User: The target is a bacterial copper amine oxidase-like N-terminal domain-containing protein.

Target sequence: MSRMLPAVQLVVDGRLIQGIEQPRILAGSVIVPLDDMRFVAQRVWYRAEDRSITIQRGDRQIVLFVGSRDAWINGNPGTVRLPPLRIAGQLYVPLAVCGQALGGRVDYQGAGRTVAVTLPPLALTRFTPPPLPFAVPTPLPSATAPAPASTPTPAPSPMASARNDAAPRPEPRRTPLPVTPSWP

Starting minibinder: GIYTLAEREGDGIYKYVDKNDNFMYTEIPEEEMDYLFEALKKSGLDEMEFEFEGIKFKITKANLQ

In silico complex, binder last:
């Protein structure tokens, strides 16, 4: 299937993106491998349960659904002309609507078979150092660390599992739309 | 669902996967990831969980190599 579709090159902020699969043209639209959206967005999230795709950059977001023209664009319902689809085992998304939803400009240069994405500057102010790992077990000097159980605190309750966390970290200053809890 | 680091990339964009065919690419600052890898290394544990932006993630000893 993908061998029959015209291929294009993807350039993001001047950087040529070279993946195993090339972006393609389908029904007059540029589609790109979902994996390549990692160079356009801060988060690319596929969930098989509802076939949803979330692409997020800063306070901007688009949610798509494989095989559906329904979308959520920055918290508002919308539609796309070409749904996300799977070709030869790879997920593809329509580039123009995704790039524009993230505040970018998407320019197709037919003569060079190149699609260029220009993204606005991103203010990265959401960085918060994670807390220390939950209950690093402390090896006892004489017994030598049974890794799972050691904790210096009188209430070592959380550390028997070591791999668990309970609460989200404080989020950045930028809060998603007021109805944010409604997306996946 | 807990998303486990599938492979360690040098470009600061890590791919995480869970056991239900879900996957995520998410940008976590390199210095934050370095802190987590060092904490895992010092702990001697096989794996360590953390949370970022409300989502649970996991790194393993294989990611230290």
């Amino acid at each position: 299937m993908s061998r029959m579709l015209p291929a294009v090159q993807l350039v993001v902020d001047g950087r040529l993106i070279q993946g195993i699969e090339q972006p393609r043209i389908l029904a007059g639209s540029v589609i790109v491998p979902l994996d390549d959206m990692r160079f356009v967005a801060q988060r690319v999230w596929y969930r098989a349960e509802d076939r949803s795709i979330t692409i997020q950059r800063g306070d901007r977001q688009i949610v798509l659904f494989v095989g559906s023209r329904d979308a959520w664009i920055n918290g508002n319902p919308g539609t796309v002309r070409l749904p996300p689809l799977r070709i030869a085992g790879q997920l593809y998304v329509p580039l123009a609507v995704c790039g524009q939803a993230l505040g970018g400009r998407v320019d197709y240069q037919g003569a060079g078979r190149t699609v260029a994405v220009t993204l606005p500057p991103l203010a990265l102010t959401r960085f918060t150092p994670p807390p220390l790992p939950f209950a690093v077990p402390t090896p006892l000097p004489s017994a030598t660390a049974p890794a799972p159980a050691s904790t210096p605190t009188p209430a070592p309750s959380p550390m028997a599992s070591a791999r668990n966390d309970a609460a989200p970290r404080p989020e950045p200053r930028r809060t998603p739309l007021p109805v944010t809890p409604s997306w996946p | 669902g807990i998303y486990t680091l599938a492979e360690r990339e040098g470009d600061g964009i890590y791919k995480y996967v869970d056991k239900n065919d879900n996957f995520m690419y998410t940008e976590i600052p390199e210095e934050e990831m370095d802190y987590l890898f060092e904490a895992l290394k010092k702990s001697g544990l096989d794996e360590m969980e953390f949370e970022f932006e409300g989502i649970k993630f996991k790194i393993t000893k294989a990611n230290l190599q």

All structures and binding effects here are computed and would need experiments to confirm them.

In the first round, what do N20Q and F52Y do to the binder?

Model: They are predicted to weaken binding, so the starting design remains the template. Binder loop position 20 only grazes the target's A48 with either amide. At 52, phenylalanine brushes target R43, whereas tyrosine rests against target F127 in a shifted pose. These contacts don't explain the loss.

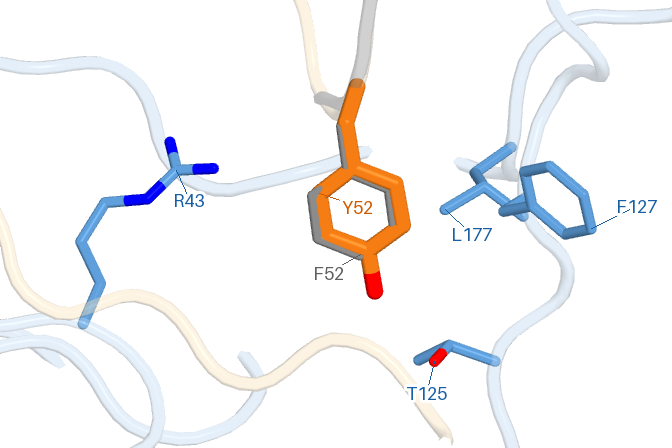
F52Y near target R43 and F127, with the old side chain gray, the new one orange and target residues blue. In every panel, a dashed line is a polar contact in that particular model; a bond that most other predictions lack is treated as absent in the text.

User: What about I13V with I55Q?

Model: This variant is less likely to bind, by the model. Valine keeps the contact with target R38, but glutamine hardly reaches target W45, where isoleucine packs. Binder E53 also loses its salt bridge to target R43, although backbone hydrogen bonds to R43 appear. Poorer nonpolar cover for the tryptophan is a plausible cost.

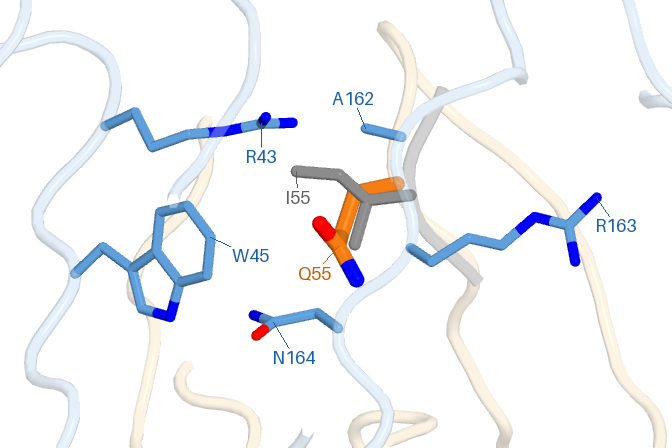
I55Q with target R43 and W45.

User: And T26E with E51P?

Model: The predicted effect is positive, and this becomes the template. On the binder's third strand, T26 hydrogen-bonds to target R43; glutamate lies against that arginine and forms a salt bridge. Binder E53 gives up its own bridge, while the backbone at 52 and 53 bonds to R43. Position 51 has no lasting target contact either way, so the new charge pair is the likelier contributor, though it isn't tested alone.

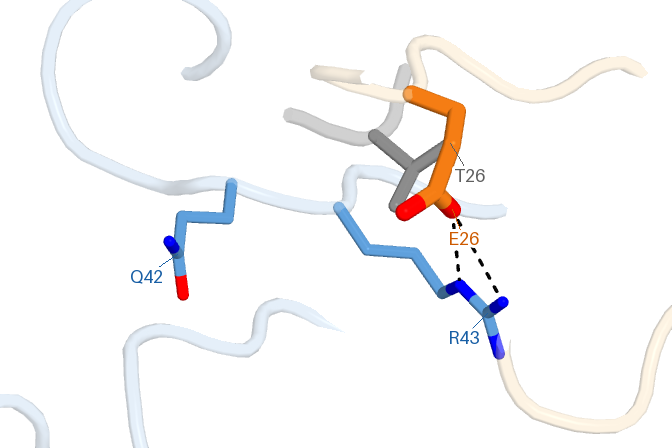
T26E beside target Q42 and R43.

User: How do D11E and N22P fare?

Model: They are predicted to destabilize the complex severely, leaving no reliable pose. In the template, binder D11 pairs with target R38 and touches F39, while binder N22 lies against target R47 and hydrogen-bonds to the A48 backbone. Proline lacks that side-chain amide and restricts the loop leading into the third strand, which may be the problem, but the longer acid could matter too.

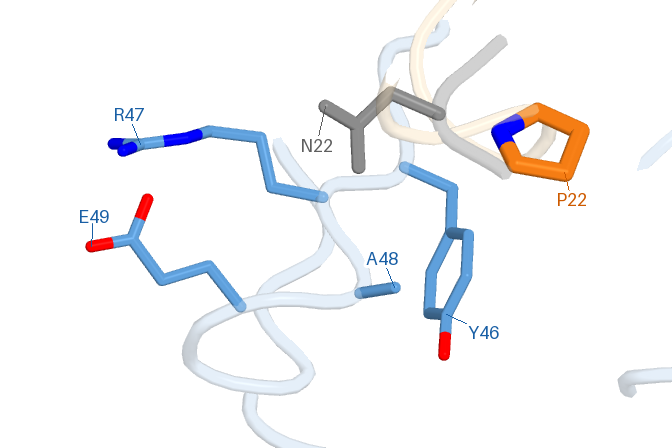
N22P laid onto the earlier pose, near target Y46, R47 and A48.

User: What happens with E27L and L36Y?

Model: The pair is predicted to bind more tightly, and both are kept. Leucine at 27 preserves the backbone hydrogen bond and packing with target Q42. In the binder's helix, Y36 reaches target P130, which L36 does not steadily touch in the template. As the pose shifts, binder E31 and E32 settle against target F127, and E9 replaces D11 as the partner of target R38. The benefit may come from this broader reseating.

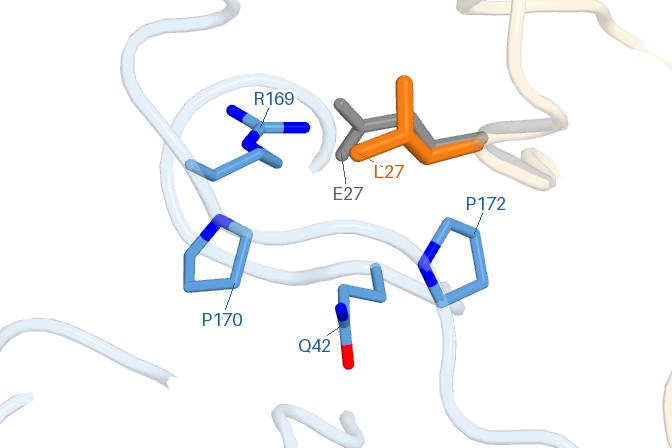
E27L with target Q42, R169 and P170.

User: What do Y16F and L45D do?

Model: They are predicted to stabilize the complex, giving a new template. Binder position 16 stays off the target with either ring. Aspartate at loop position 45 gives up leucine's contact with target F134, and binder M48 leaves target P133. Lost contacts don't account for a gain, but they suggest that this proline-rich stretch is dispensable around F134.

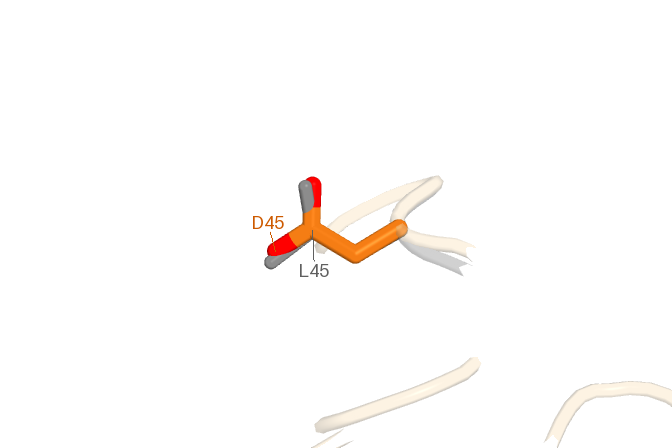
L45D, with no target residue close enough to be drawn.

User: What about E9Y with Y25F?

Model: This is expected to be a weaker binder. Tyrosine at 9 still lies against target R38 but cannot form glutamate's salt bridge. Phenylalanine at 25 keeps the packing on target D35, R38 and V44 and the backbone bond to V44, but lacks the hydroxyl that bonds to D35. Either missing polar link could be responsible.

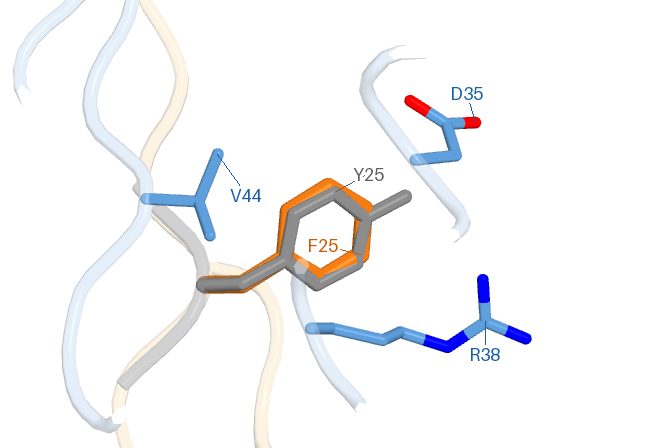
Y25F among target D35, R38 and V44.

User: And M24Q with E53L?

Model: The predicted effect is strongly negative. Binder M24 lies across target R43 and W45, and glutamine touches both too, though its polar amide may suit that surface less than methionine's sulfur and methyl group. At loop position 53, leucine loses the backbone hydrogen bond to R43 and only skims it. The two effects can't be separated.

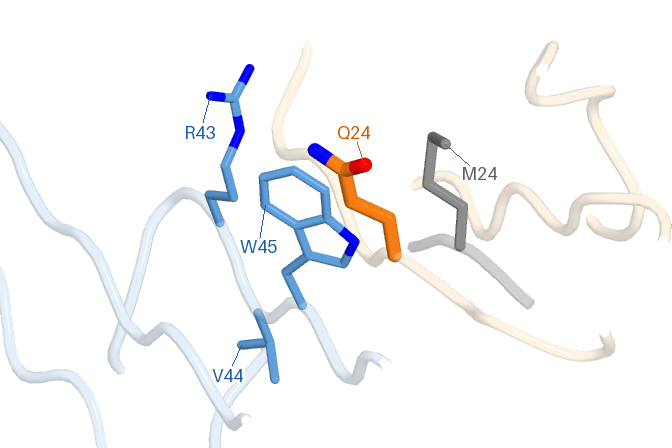
M24Q against target R43, V44 and W45.

User: How does Y25F fare alongside I55D?

Model: By the model, the variant is less likely to bind. The hydrogen bond to target D35 disappears again. Aspartate at 55 trades packing on target W45 for a salt bridge with R43, and binder E53 loses its backbone bond to that arginine. The added charge pair apparently doesn't make up for these losses.

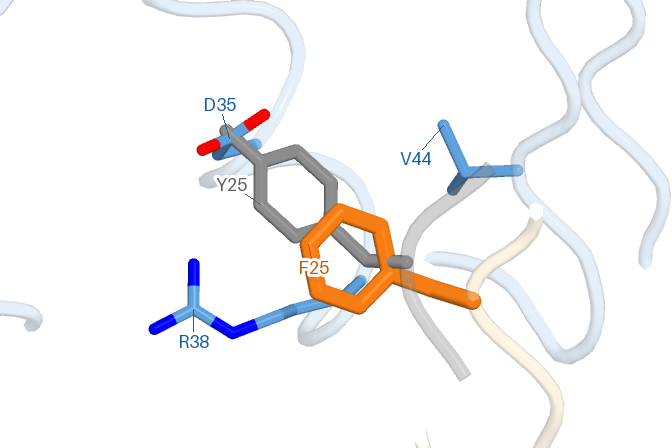
Y25F with target D35, R38 and V44.

User: What follows from L27Y and E53K?

Model: The design is expected to be a stronger binder, and it becomes the template. Tyrosine at 27 retains the backbone bond and packing with target Q42, and lysine at 53 retains the backbone bond to target R43. Backbone bonds can survive very different side chains, here even a charge reversal. The pose shifts, but the contacts don't reveal the source of the gain.

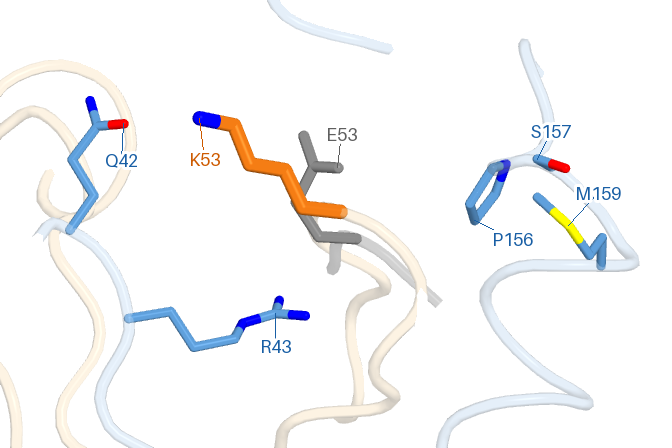
E53K near target Q42, R43 and S157.

User: What about Y3R and E32Q?

Model: Together they are predicted to destabilize the complex. Y3, on the binder's first strand, both packs against target W45 and hydrogen-bonds to it, whereas arginine keeps only the packing. Position 32 touches target F127 as either acid or amide. That makes position 3 the more obvious suspect, without clearing 32.

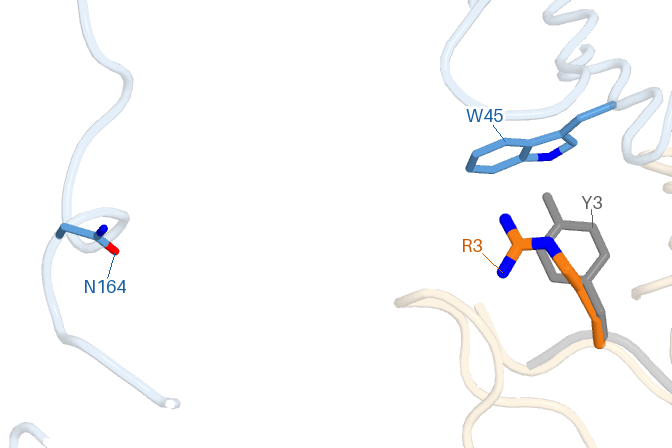
Y3R beside target W45 and N164.

User: And Y36L with F57Q?

Model: Predicted binding is much weaker, and the binder adopts a different pose. In this template Y36 no longer holds a steady target contact, nor does the leucine replacing it. Position 57 only brushes target R43 before and after. Direct contacts explain little; removing these aromatic rings might disturb the binder's own packing.

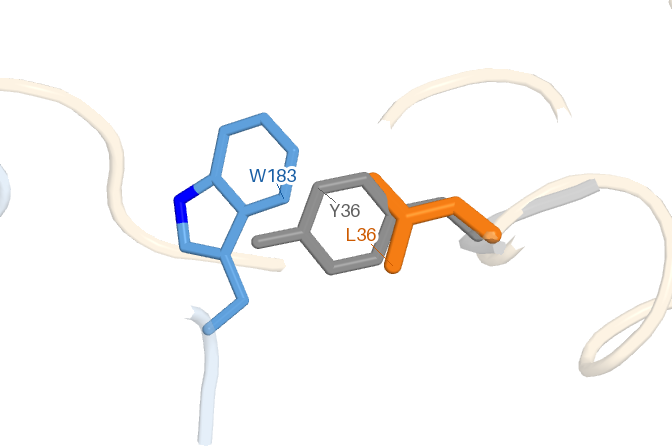
Y36L with target W183.

User: What do Y25L and E26H do?

Model: They make binding far less likely, by the model, and no dependable pose emerges. Leucine cannot supply Y25's ring or its hydroxyl for target D35. Histidine removes the negative charge that pairs with target R43. Changing these neighbors together probably undermines the strand that lies alongside the target's.

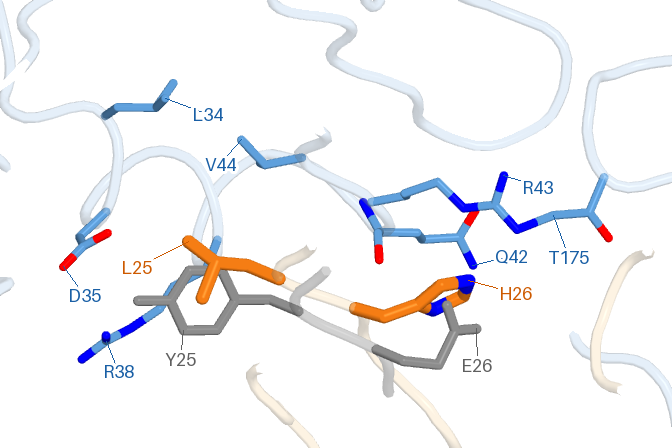
Y25L and E26H near target D35, R38, R43 and V44.

User: How about M24F with E32D?

Model: The predicted effect is large and negative. Phenylalanine at 24 keeps target W45 but loses R43, perhaps because a rigid ring can't span them as methionine does. The shorter acid at 32 leaves target F127 and just grazes P129. Binder Y35 loses target F127 and P129, and binder K53 loses its backbone bond to R43. Binder Y36 regains target P130, but both strand and helix appear less well seated.

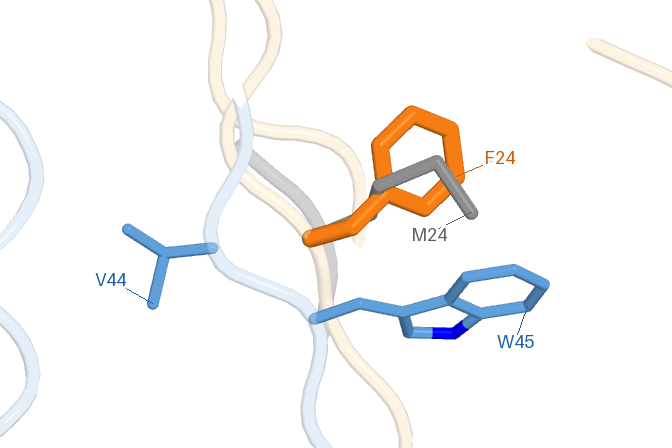
M24F next to target V44 and W45.

User: What happens with I13L and Y25F?

Model: This pair is predicted to bind much more weakly. Binder I13 contacts target R38 and F39, while leucine, branched differently, reaches only R38. F25 again lacks the bond to target D35, and a new hydrogen bond from binder Y27 to the R38 backbone doesn't rescue the design. All three Y25F variants fare worse, which implicates the hydroxyl, although each carries a second substitution.

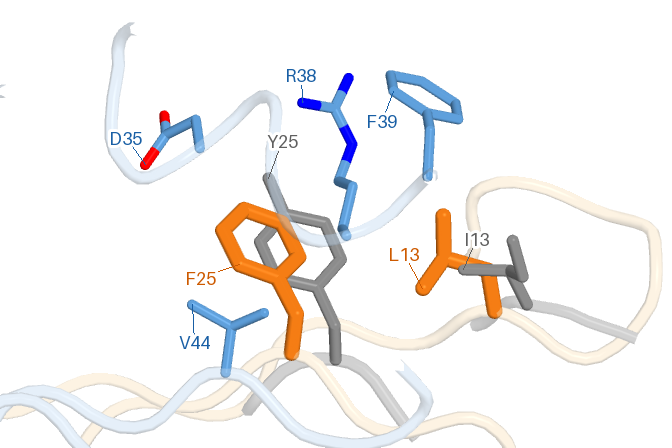
Y25F and I13L with target D35, R38, F39 and V44.

User: And F23L with G54L?

Model: The result is expected to be a far weaker binder. Leucine at 23 keeps the backbone bond to target Y46 but loses the ring's packing against L34 and Y46, suggesting that strand pairing alone isn't enough. Binder G54 only skims target S161, and its replacement makes no steady contact, though losing glycine could strain that loop.

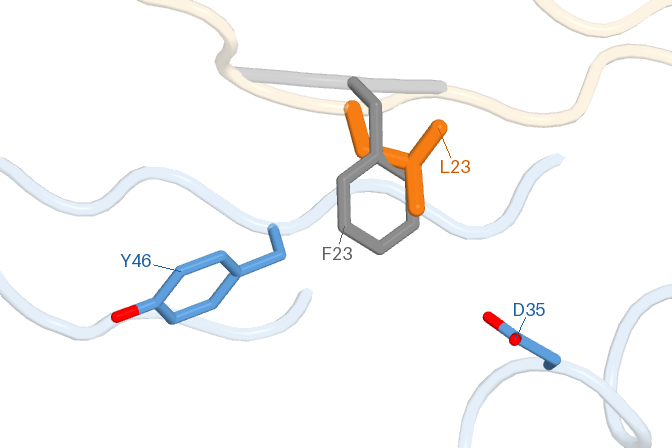
F23L near target D35 and Y46.

User: What about D11V and E31R?

Model: The complex is predicted to be less stable. In this template, binder D11 forms a salt bridge with target R15, which valine cannot replace. Binder E31 rests on target F127, while arginine scarcely touches it. Both substitutions also remove negative charge facing an arginine-rich target, which may add to the cost.

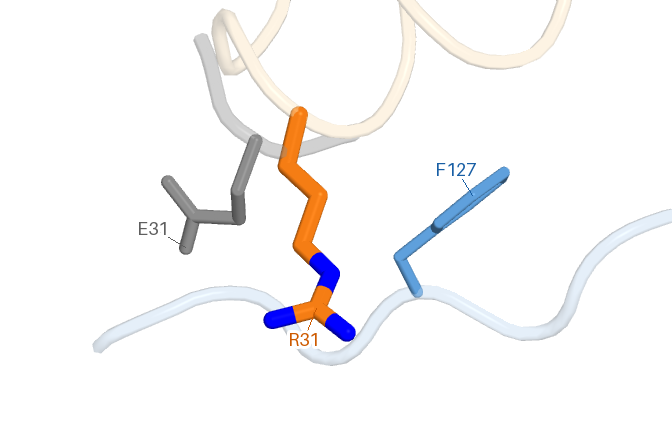
E31R beside target F127.

User: How do Y25E and I55Q fare?

Model: They have a strongly negative predicted effect, with no trustworthy pose. Glutamate replaces the ring at 25 and would put a negative charge near target D35, where repulsion is plausible. Glutamine again removes the nonpolar side chain that covers target W45.

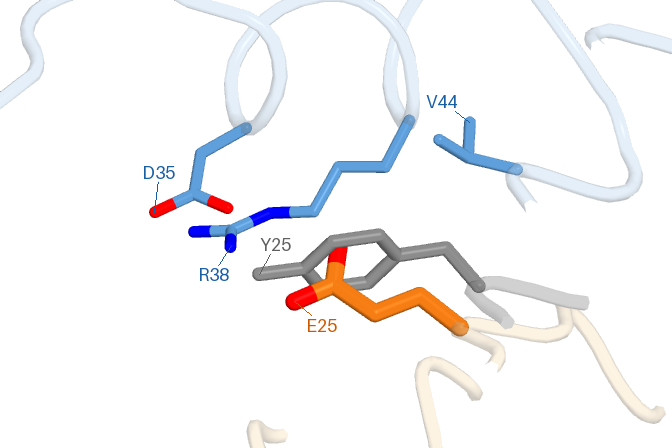
Y25E with target D35, R38 and V44.

User: Which design is best overall, and what does this target want?

Model: The best is the template from round ten, carrying Y16F, T26E, E27Y, L36Y, L45D, E51P and E53K. It is predicted to bind much more tightly than the start, with a confidently modelled interface.

Final sequence: GIYTLAEREGDGIYKFVDKNDNFMYEYIPEEEMDYYFEALKKSGDDEMEFPFKGIKFKITKANLQ

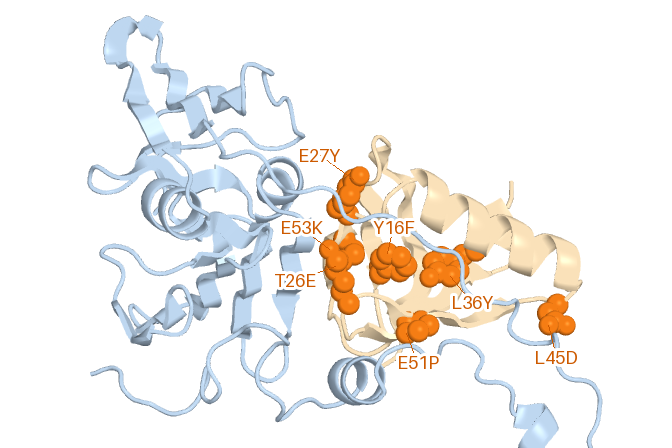
The final complex, with the target pale blue, the binder pale orange and side chains that differ from the start as orange spheres.

The predictions favor a binder strand whose backbone at 23, 25 and 27 pairs with target Y46, V44 and Q42. Along it, they favor an aromatic F23 against target L34 and Y46, a flexible nonpolar M24 across R43 and W45, Y25 with its hydroxyl toward D35, and an acidic E26 for R43. Position 27 accepts leucine or tyrosine.

Around that strand, the favored binder has Y3 and I55 on target W45, I13 on target R38 and F39, and acids at 9 and 11 for target R38 and R15. Binder N22 bonds to the target's A48 backbone, and the binder backbone at 52 and 53 bonds to R43. In the helix, E31, E32 and Y35 cover target F127, with Y35 extending to P129 and P130.

Since substitutions come in pairs, individual preferences remain inferences. The predictions argue against replacing Y25, putting polar side chains at 24 or 55 or proline at 22, shrinking the aromatics at 23 or 57, and stripping away the acids that meet the target's arginines.